Designing a small binder for a META domain

The binder covers a target surface made of an exposed strand, the methionine-rich loop that follows it, and a neighboring helix. The target is a META domain-containing protein from Alphaproteobacteria.

Target: MQEGEWKVVSLGGQNVVTGSPATLLFSEDGQVSGNASCNRLVASYTVRGSEISITPGGTTMMMCPPELMEQEQKMMGLLQAVDTYRIDESGALVLGREAGKQIIARR

Starting binder, 91 residues: MRLEIYDKNGNLLSAVRLSDAKYENGKIILSEKDLKEIRDFLKKVKEKYFPDQKMYLTNDYIRFLAQSALNGGLRIEDKDGDYFTARFVKD

Predicted complex (target, then binder):
Amino acid sequence: MQEGEWKVVSLGGQNVVTGSPATLLFSEDGQVSGNASCNRLVASYTVRGSEISITPGGTTMMMCPPELMEQEQKMMGLLQAVDTYRIDESGALVLGREAGKQIIARR
Amino acid sequence: MRLEIYDKNGNLLSAVRLSDAKYENGKIILSEKDLKEIRDFLKKVKEKYFPDQKMYLTNDYIRFLAQSALNGGLRIEDKDGDYFTARFVKD
Repeated sequence: MQEGEWKVVSLGGQNVVTGSPATLLFSEDGQVSGNASCNRLVASYTVRGSEISITPGGTTMMMCPPELMEQEQKMMGLLQAVDTYRIDESGALVLGREAGKQIIARR
Repeated sequence: MRLEIYDKNGNLLSAVRLSDAKYENGKIILSEKDLKEIRDFLKKVKEKYFPDQKMYLTNDYIRFLAQSALNGGLRIEDKDGDYFTARFVKD
């Protein structure tokens, strides 16, 4: 999951809005960064087998149109809650176990 | 525990005391009462310093913001790039 920038395509079972800027980049030094749909985010992460823990480290609080603000709040909530990761057969990054509480991203 | 807001020059602008907030294993733990206190506080900060912007804060969003503030990375920005920072301090 540490190679390349992941483009988020689904949050909690719903496709991202058209033209969504949402991304995640996992670095080898244990940081994840990206665009949370409106604001930048940074966090730390740890991985043990298929288990992942993501701890917020920073964000901005700009205001964007309501659709992006709703999506951002959902993305930030899910990031803090996910506890597993996998790369599925299509090559997608799947964060979280429960289909209604997952983040799905492609590169 | 208090949540403090500073301008970009480091001057303290405002603060709120949280009833139940605690720090465990690198994470901020917030009760429902703490979440309400933070929400009300951030709305007042926004009304005073960014009055033309509407703010919608879910509990999950507040948890992300609070954890970011604990780790020193929360910036409350306007559209022009001016900003405040926030941090937690122990009483």

The binder's second helix lies against the target's helix and strand, while its fifth strand runs alongside target residues Thr59 to Met61. Every structure and every effect on binding described here is a computed prediction, with nothing measured. All substitutions are in the binder, and each mutant is compared with the reference, the best design so far.

1. Y61F, Q67R and G73S rank far lower than the start. The mutant cannot be placed reliably on the target. Losing the hydrogen bond from binder Tyr61 to target Glu72 may matter, as may adding a side chain at Gly73, whose backbone pairs with target Thr59.

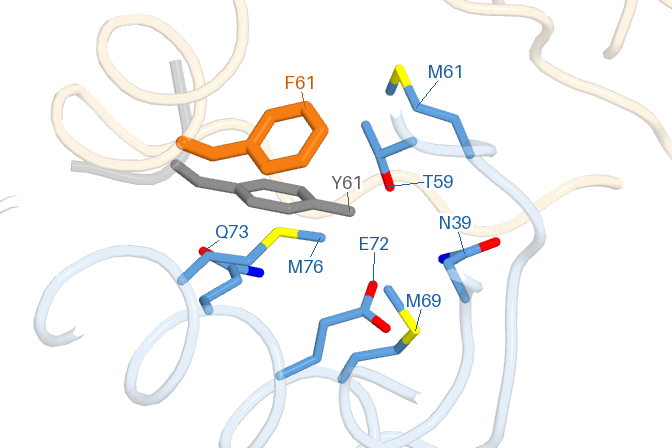
Y61F overlaid on the earlier pose near target Met69, Glu72 and Gln73, with the old side chain gray, the new one orange and target residues blue. Throughout, dashed lines are the polar contacts of just the one model drawn; a bond that most other predictions lack is treated as absent in the text.

2. With Y56F, F64Y and L65F, predicted affinity falls sharply, and the binding arrangement becomes uncertain. Binder Phe64 had rested among target Pro56, Thr59, Met76 and Gln80. An added hydroxyl there, or a ring replacing Leu65 against target Met61, could crowd the interface.

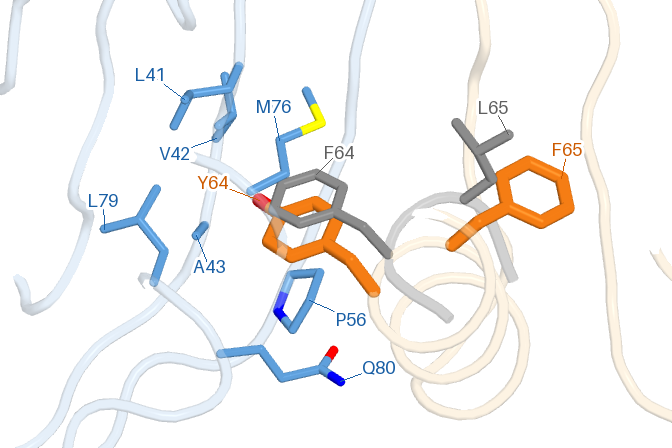
F64Y and L65F with target Leu41, Pro56, Met76 and Gln80.

3. L42F and K44E are predicted to be helpful, and the mutant becomes the reference. Both sit in the binder's first helix, without steady target contact before or after. Binder Leu74 gains contact with target Thr59, but the contacts offer no direct explanation.

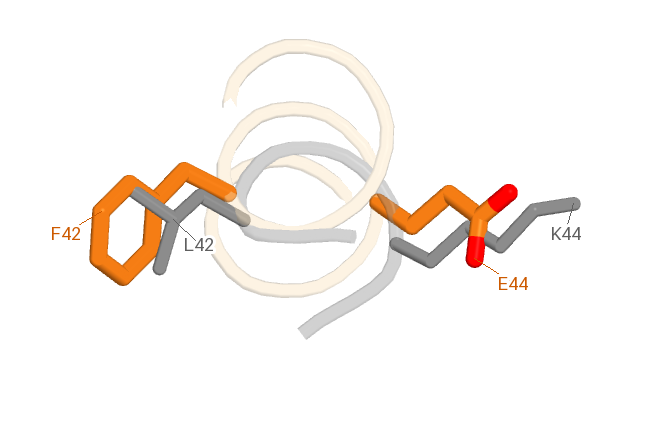
L42F and K44E, with no target residue close enough to draw.

4. S19P, M55P and E77N are predicted to boost binding and are carried forward. Binder Asn77 keeps glutamate's contact with target Thr60 and adds hydrogen bonds to the backbone of target Met61 and Met62, plausibly because an amide can donate as well as accept them. Binder Phe42 and Lys46 now reach target Met61. Pro55 gives up most of methionine's contact with target Met63 and Met69, and position 19 stays off the interface.

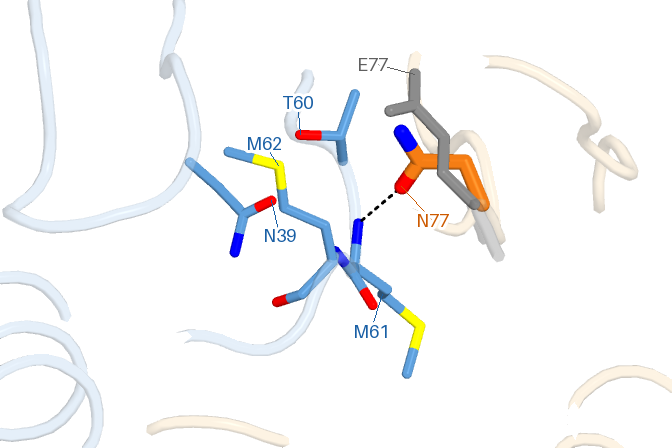
E77N beside target Thr60, Met61 and Met62.

5. The mutant with L57T and R75N is predicted to bind much more weakly. Binder position 57 still only grazes target Gln73, and position 75 keeps its backbone bonds to target Thr59 and Met61. The effect may be indirect, since binder Tyr61 loses packing against target Glu72, and Phe64 loses contacts with target Leu41 and Gln80.

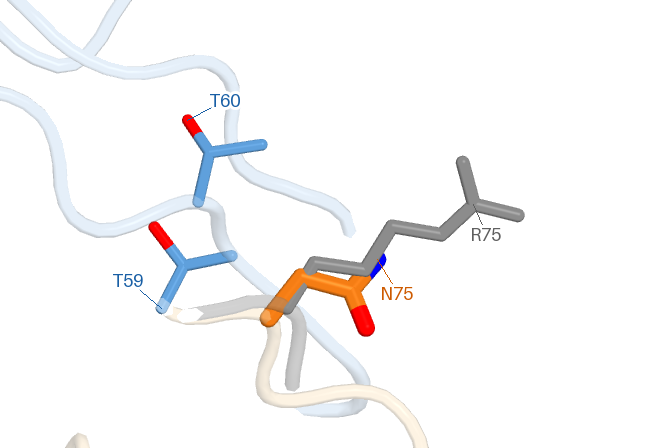
R75N beside target Thr59 and Thr60.

6. Predicted affinity rises with Y23E, L57I and L65Q, making this the new reference. Binder Gln65 lies against target Met61 as leucine did, while Glu23 and Ile57 have no steady target contact. The gain may come from a resettling nearby: binder Tyr56 and Thr58 give up backbone bonds to target Gln73, while Tyr56 now bonds to target Glu70 and Tyr61 to the backbone of target Met69.

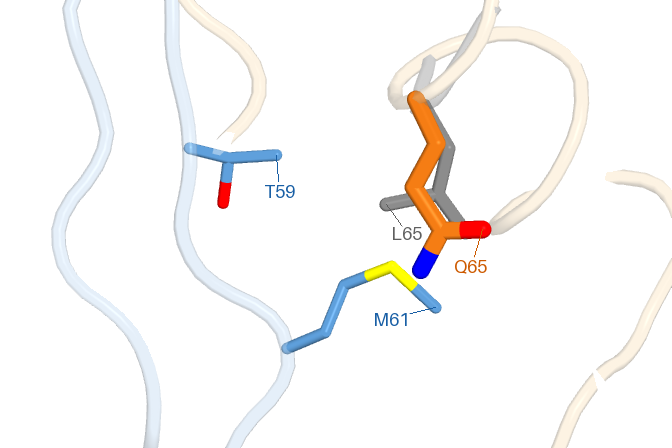
L65Q near target Thr59 and Met61.

7. K46R, Y56F and G73L are predicted to be very harmful. Binder Arg46 touches target Met63 in place of lysine's bond to the Met61 backbone. Phe56, lacking a hydroxyl, loses target Glu70. Leu73 rests against target Gly57 and Gly58, but keeps only the Thr59 member of glycine's two backbone pairings. The added packing apparently does not repay the lost hydrogen bonds.

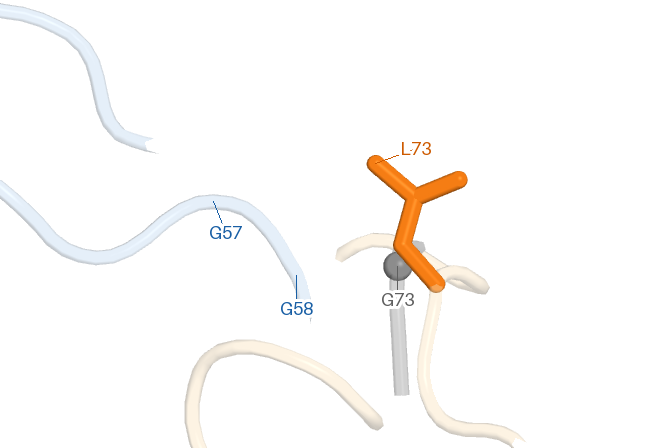
G73L next to target Gly57 and Gly58.

8. T58V, D60S and Q65E rank far lower, with no dependable model of the complex. Valine cannot make binder Thr58's side-chain bond to target Gln73, and serine shortens the residue facing target Gly77. Glutamate brings charge beside the nonpolar target Met61. Any of these could contribute.

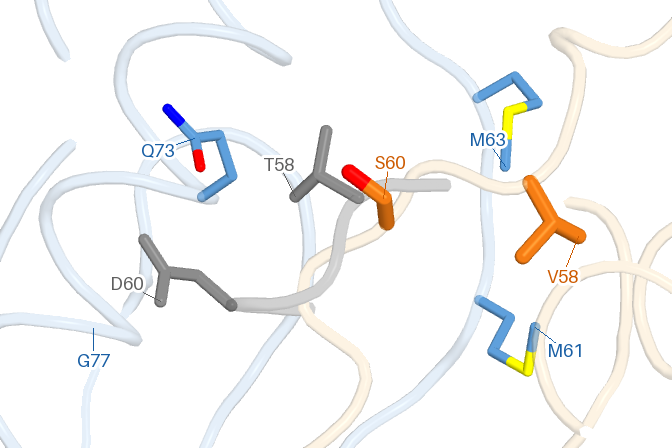
D60S and T58V overlaid on the earlier pose near target Gln73 and Gly77.

9. Y56L, D60E and Y61F are predicted to diminish binding greatly, leaving the binder's position unresolved. Both tyrosine hydroxyls disappear, and with them presumably the bonds to target Glu70 and Glu72. The longer Glu60 may also fit poorly against target Gly77.

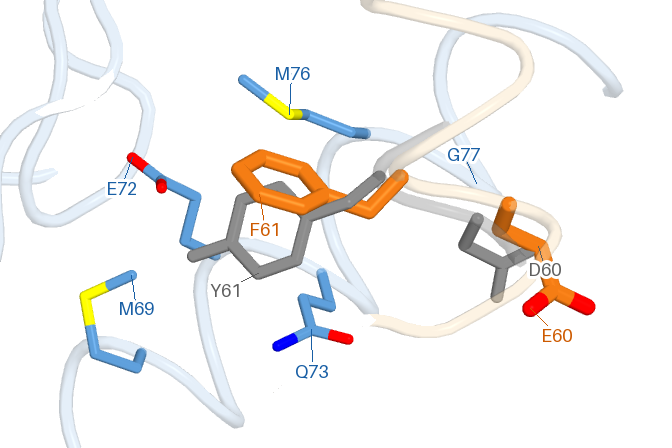
Y61F and D60E with target Met69, Glu72, Gln73 and Gly77.

10. For S68Y, N71G and N77F, predicted affinity drops steeply, and no trustworthy complex emerges. All three original residues bonded to the target's backbone: Ser68 at Gly58, Asn71 at Pro56, and Asn77 at Met61 and Met62. Large rings and a glycine are unlikely to reproduce those short polar links.

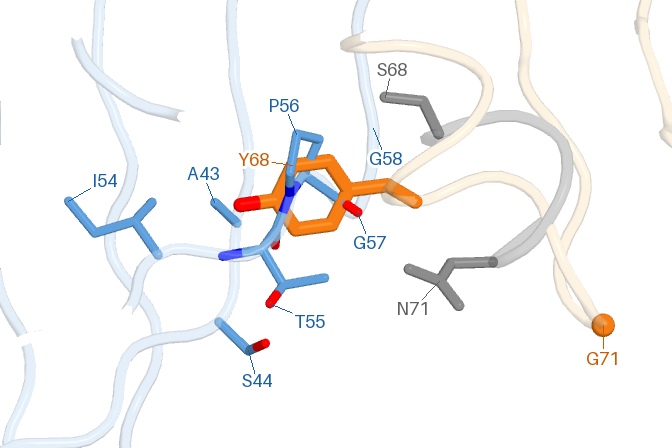
S68Y and N71G overlaid on the earlier pose along target Thr55 to Gly58.

11. D60S, F64I and S68V rank far below the reference. The docking is uncertain, so only the old contacts offer clues. Isoleucine probably covers less of the hydrophobic patch around target Leu41, Pro56 and Met76, and valine lacks the hydroxyl with which serine bonded to target Gly58.

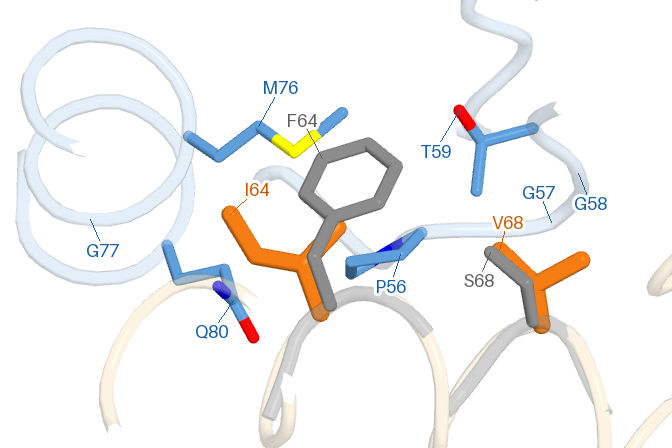
F64I and S68V overlaid on the earlier pose near target Pro56, Gly58 and Met76.

12. Predicted binding is much weaker with Q67K, S68T and R75F, and the complex is poorly defined. Threonine keeps a hydroxyl, but its methyl may crowd target Gly58. The other substitutions alter the binder residues lying on target Thr55 and Pro56 and pairing with Thr59 and Met61, so the cause remains open.

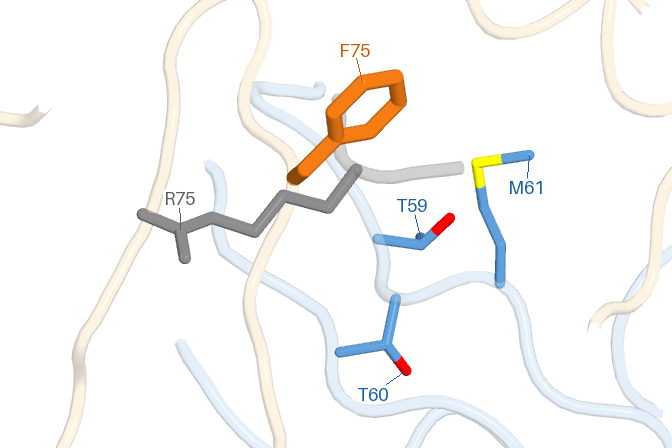
R75F beside target Thr59, Thr60 and Met61.

13. K27E, P55G and G73Q are predicted to be strongly harmful, and yield no reliable placement. Binder Lys27 and Pro55 had only brushed the target. Suspicion therefore falls on replacing Gly73, which lies close against target Gly57 and Thr59, although glycine at 55 could also loosen its loop.

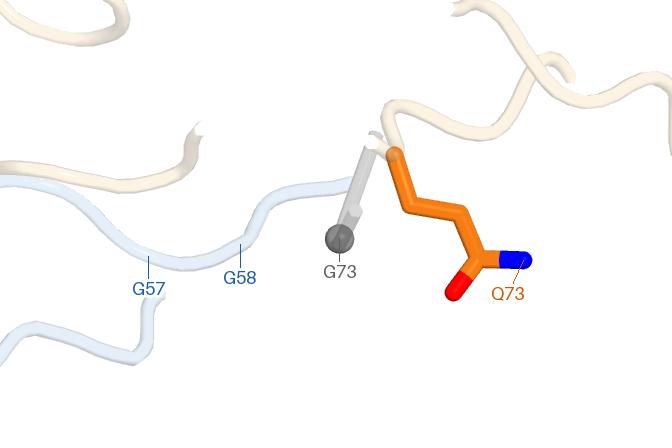
G73Q overlaid on the earlier pose next to target Gly57 and Gly58.

14. F42W, F64I and R75I rank much lower, without a credible bound arrangement. Tryptophan enlarges the ring touching target Met61, isoleucine removes the ring beside target Met76, and the binder's pairing strand changes too. Their effects cannot be separated.

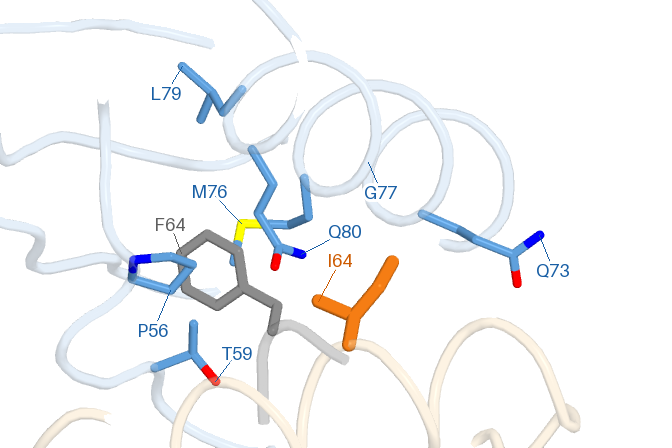
F64I among target Pro56, Thr59, Met76 and Gln80.

15. Q65R and R75K are predicted to diminish binding sharply. Lys75 preserves the backbone pairing. Binder Arg65 reaches beyond target Met61 to Thr59 and Met76, bonds to the Thr60 backbone and forms a salt bridge with Glu72. Yet binder Tyr56 loses its bond to target Glu70, and Tyr61 its hold on target Met69, suggesting that new contacts can cost more valuable ones.

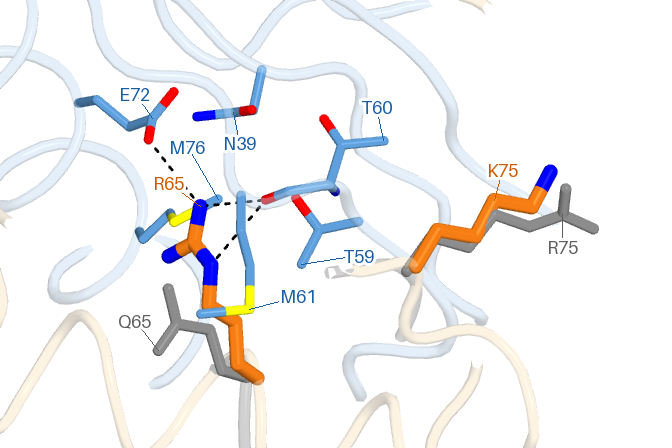
Q65R and R75K with target Thr59, Met61, Glu72 and Met76.

16. Predicted affinity falls a long way with Q53M, R63L and R75I. Binder position 53 shifts from target Met63 to Met61, position 63 still just skims target Gln80, and Ile75 keeps the strand pairing. The loss may reflect changes elsewhere, as binder Lys46, Tyr56 and Tyr61 lose contacts with target Met61, Glu70 and Met69, respectively.

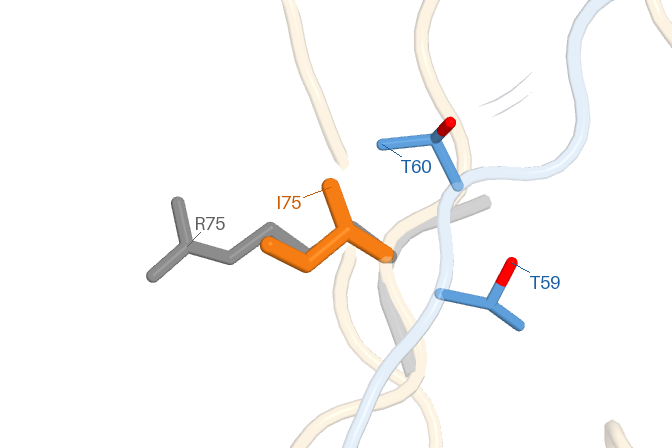
R75I beside target Thr59 and Thr60.

17. The mutant with F64L, N71S and N77V is predicted to bind far more weakly, and its position is in doubt. Leucine offers the hydrophobic patch less surface than phenylalanine. Serine may be too short to reach the backbone of target Pro56, and valine's side chain cannot bond to that of target Met61 or Met62.

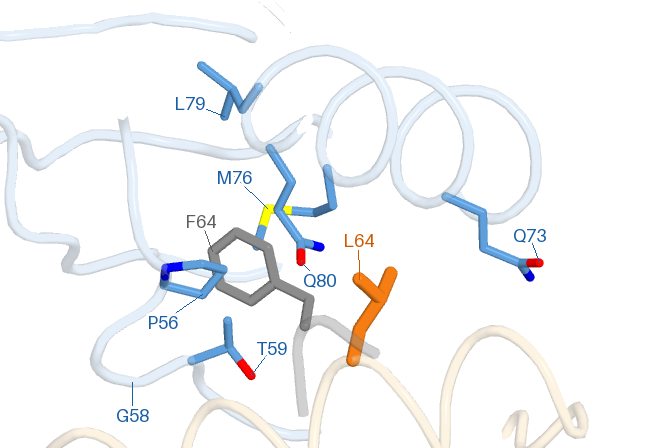
F64L among target Pro56, Thr59, Met76 and Gln80.

18. K27R, F64W and L74I rank far lower. Binder Arg27 remains peripheral, and Ile74 keeps leucine's contacts with target Thr59 and Met61. Trp64 extends phenylalanine's reach to target Ala43 and Leu79, but the binder's tyrosines lose their bonds to target Glu70 and Met69. The larger ring may shift how the binder sits.

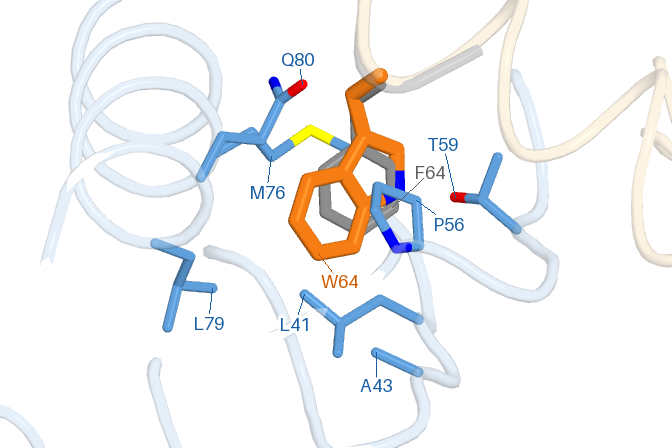
F64W among target Leu41, Ala43, Met76 and Leu79.

The best design is mutant 6, which ranks far higher than the start and has a confidently predicted interface. It carries L42F, K44E, S19P, M55P, E77N, Y23E, L57I and L65Q.

Final binder: MRLEIYDKNGNLLSAVRLPDAKEENGKIILSEKDLKEIRDFFKEVKEKYFPDQKPYITNDYIRFQAQSALNGGLRINDKDGDYFTARFVKD

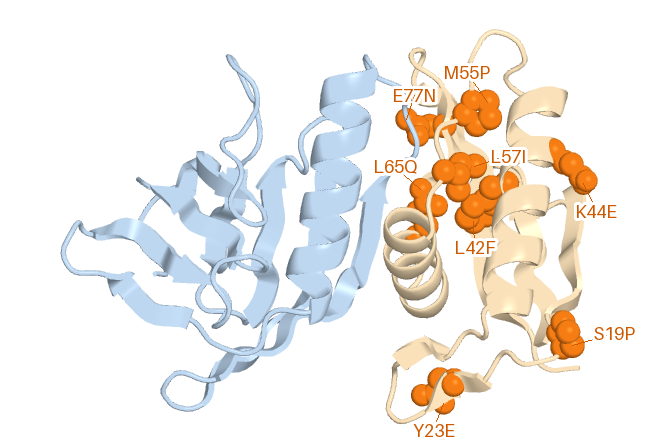
The final complex, with the target pale blue, the binder pale orange and side chains that differ from the start as orange spheres.

Because substitutions always came in groups, preferences at single positions are inferences. Along the target's helix, the predictions favor binder Tyr56 and Tyr61, bonding to target Glu70, Glu72 and the Met69 backbone, with Thr58 at target Gln73 and Asp60 against target Gly77. The patch around target Leu41, Pro56 and Met76 appears to suit phenylalanine at binder position 64, since mutants with larger or smaller residues there all rank lower.

The target's exposed backbone from Pro56 to Met62 seems to want compact polar partners, namely binder Ser68, Asn71 and Asn77, and backbone pairing with Gly73 and Arg75. Every mutant replacing Arg75 ranks lower, though its backbone bonds do not explain why. Target Met61 is surrounded by binder Phe42, Lys46, Gln65, Leu74 and Ile76. The predictions argue against bulk at binder positions 68 and 73, charge at 65, removing the tyrosine hydroxyls, and gaining contacts at the expense of the existing hydrogen bonds.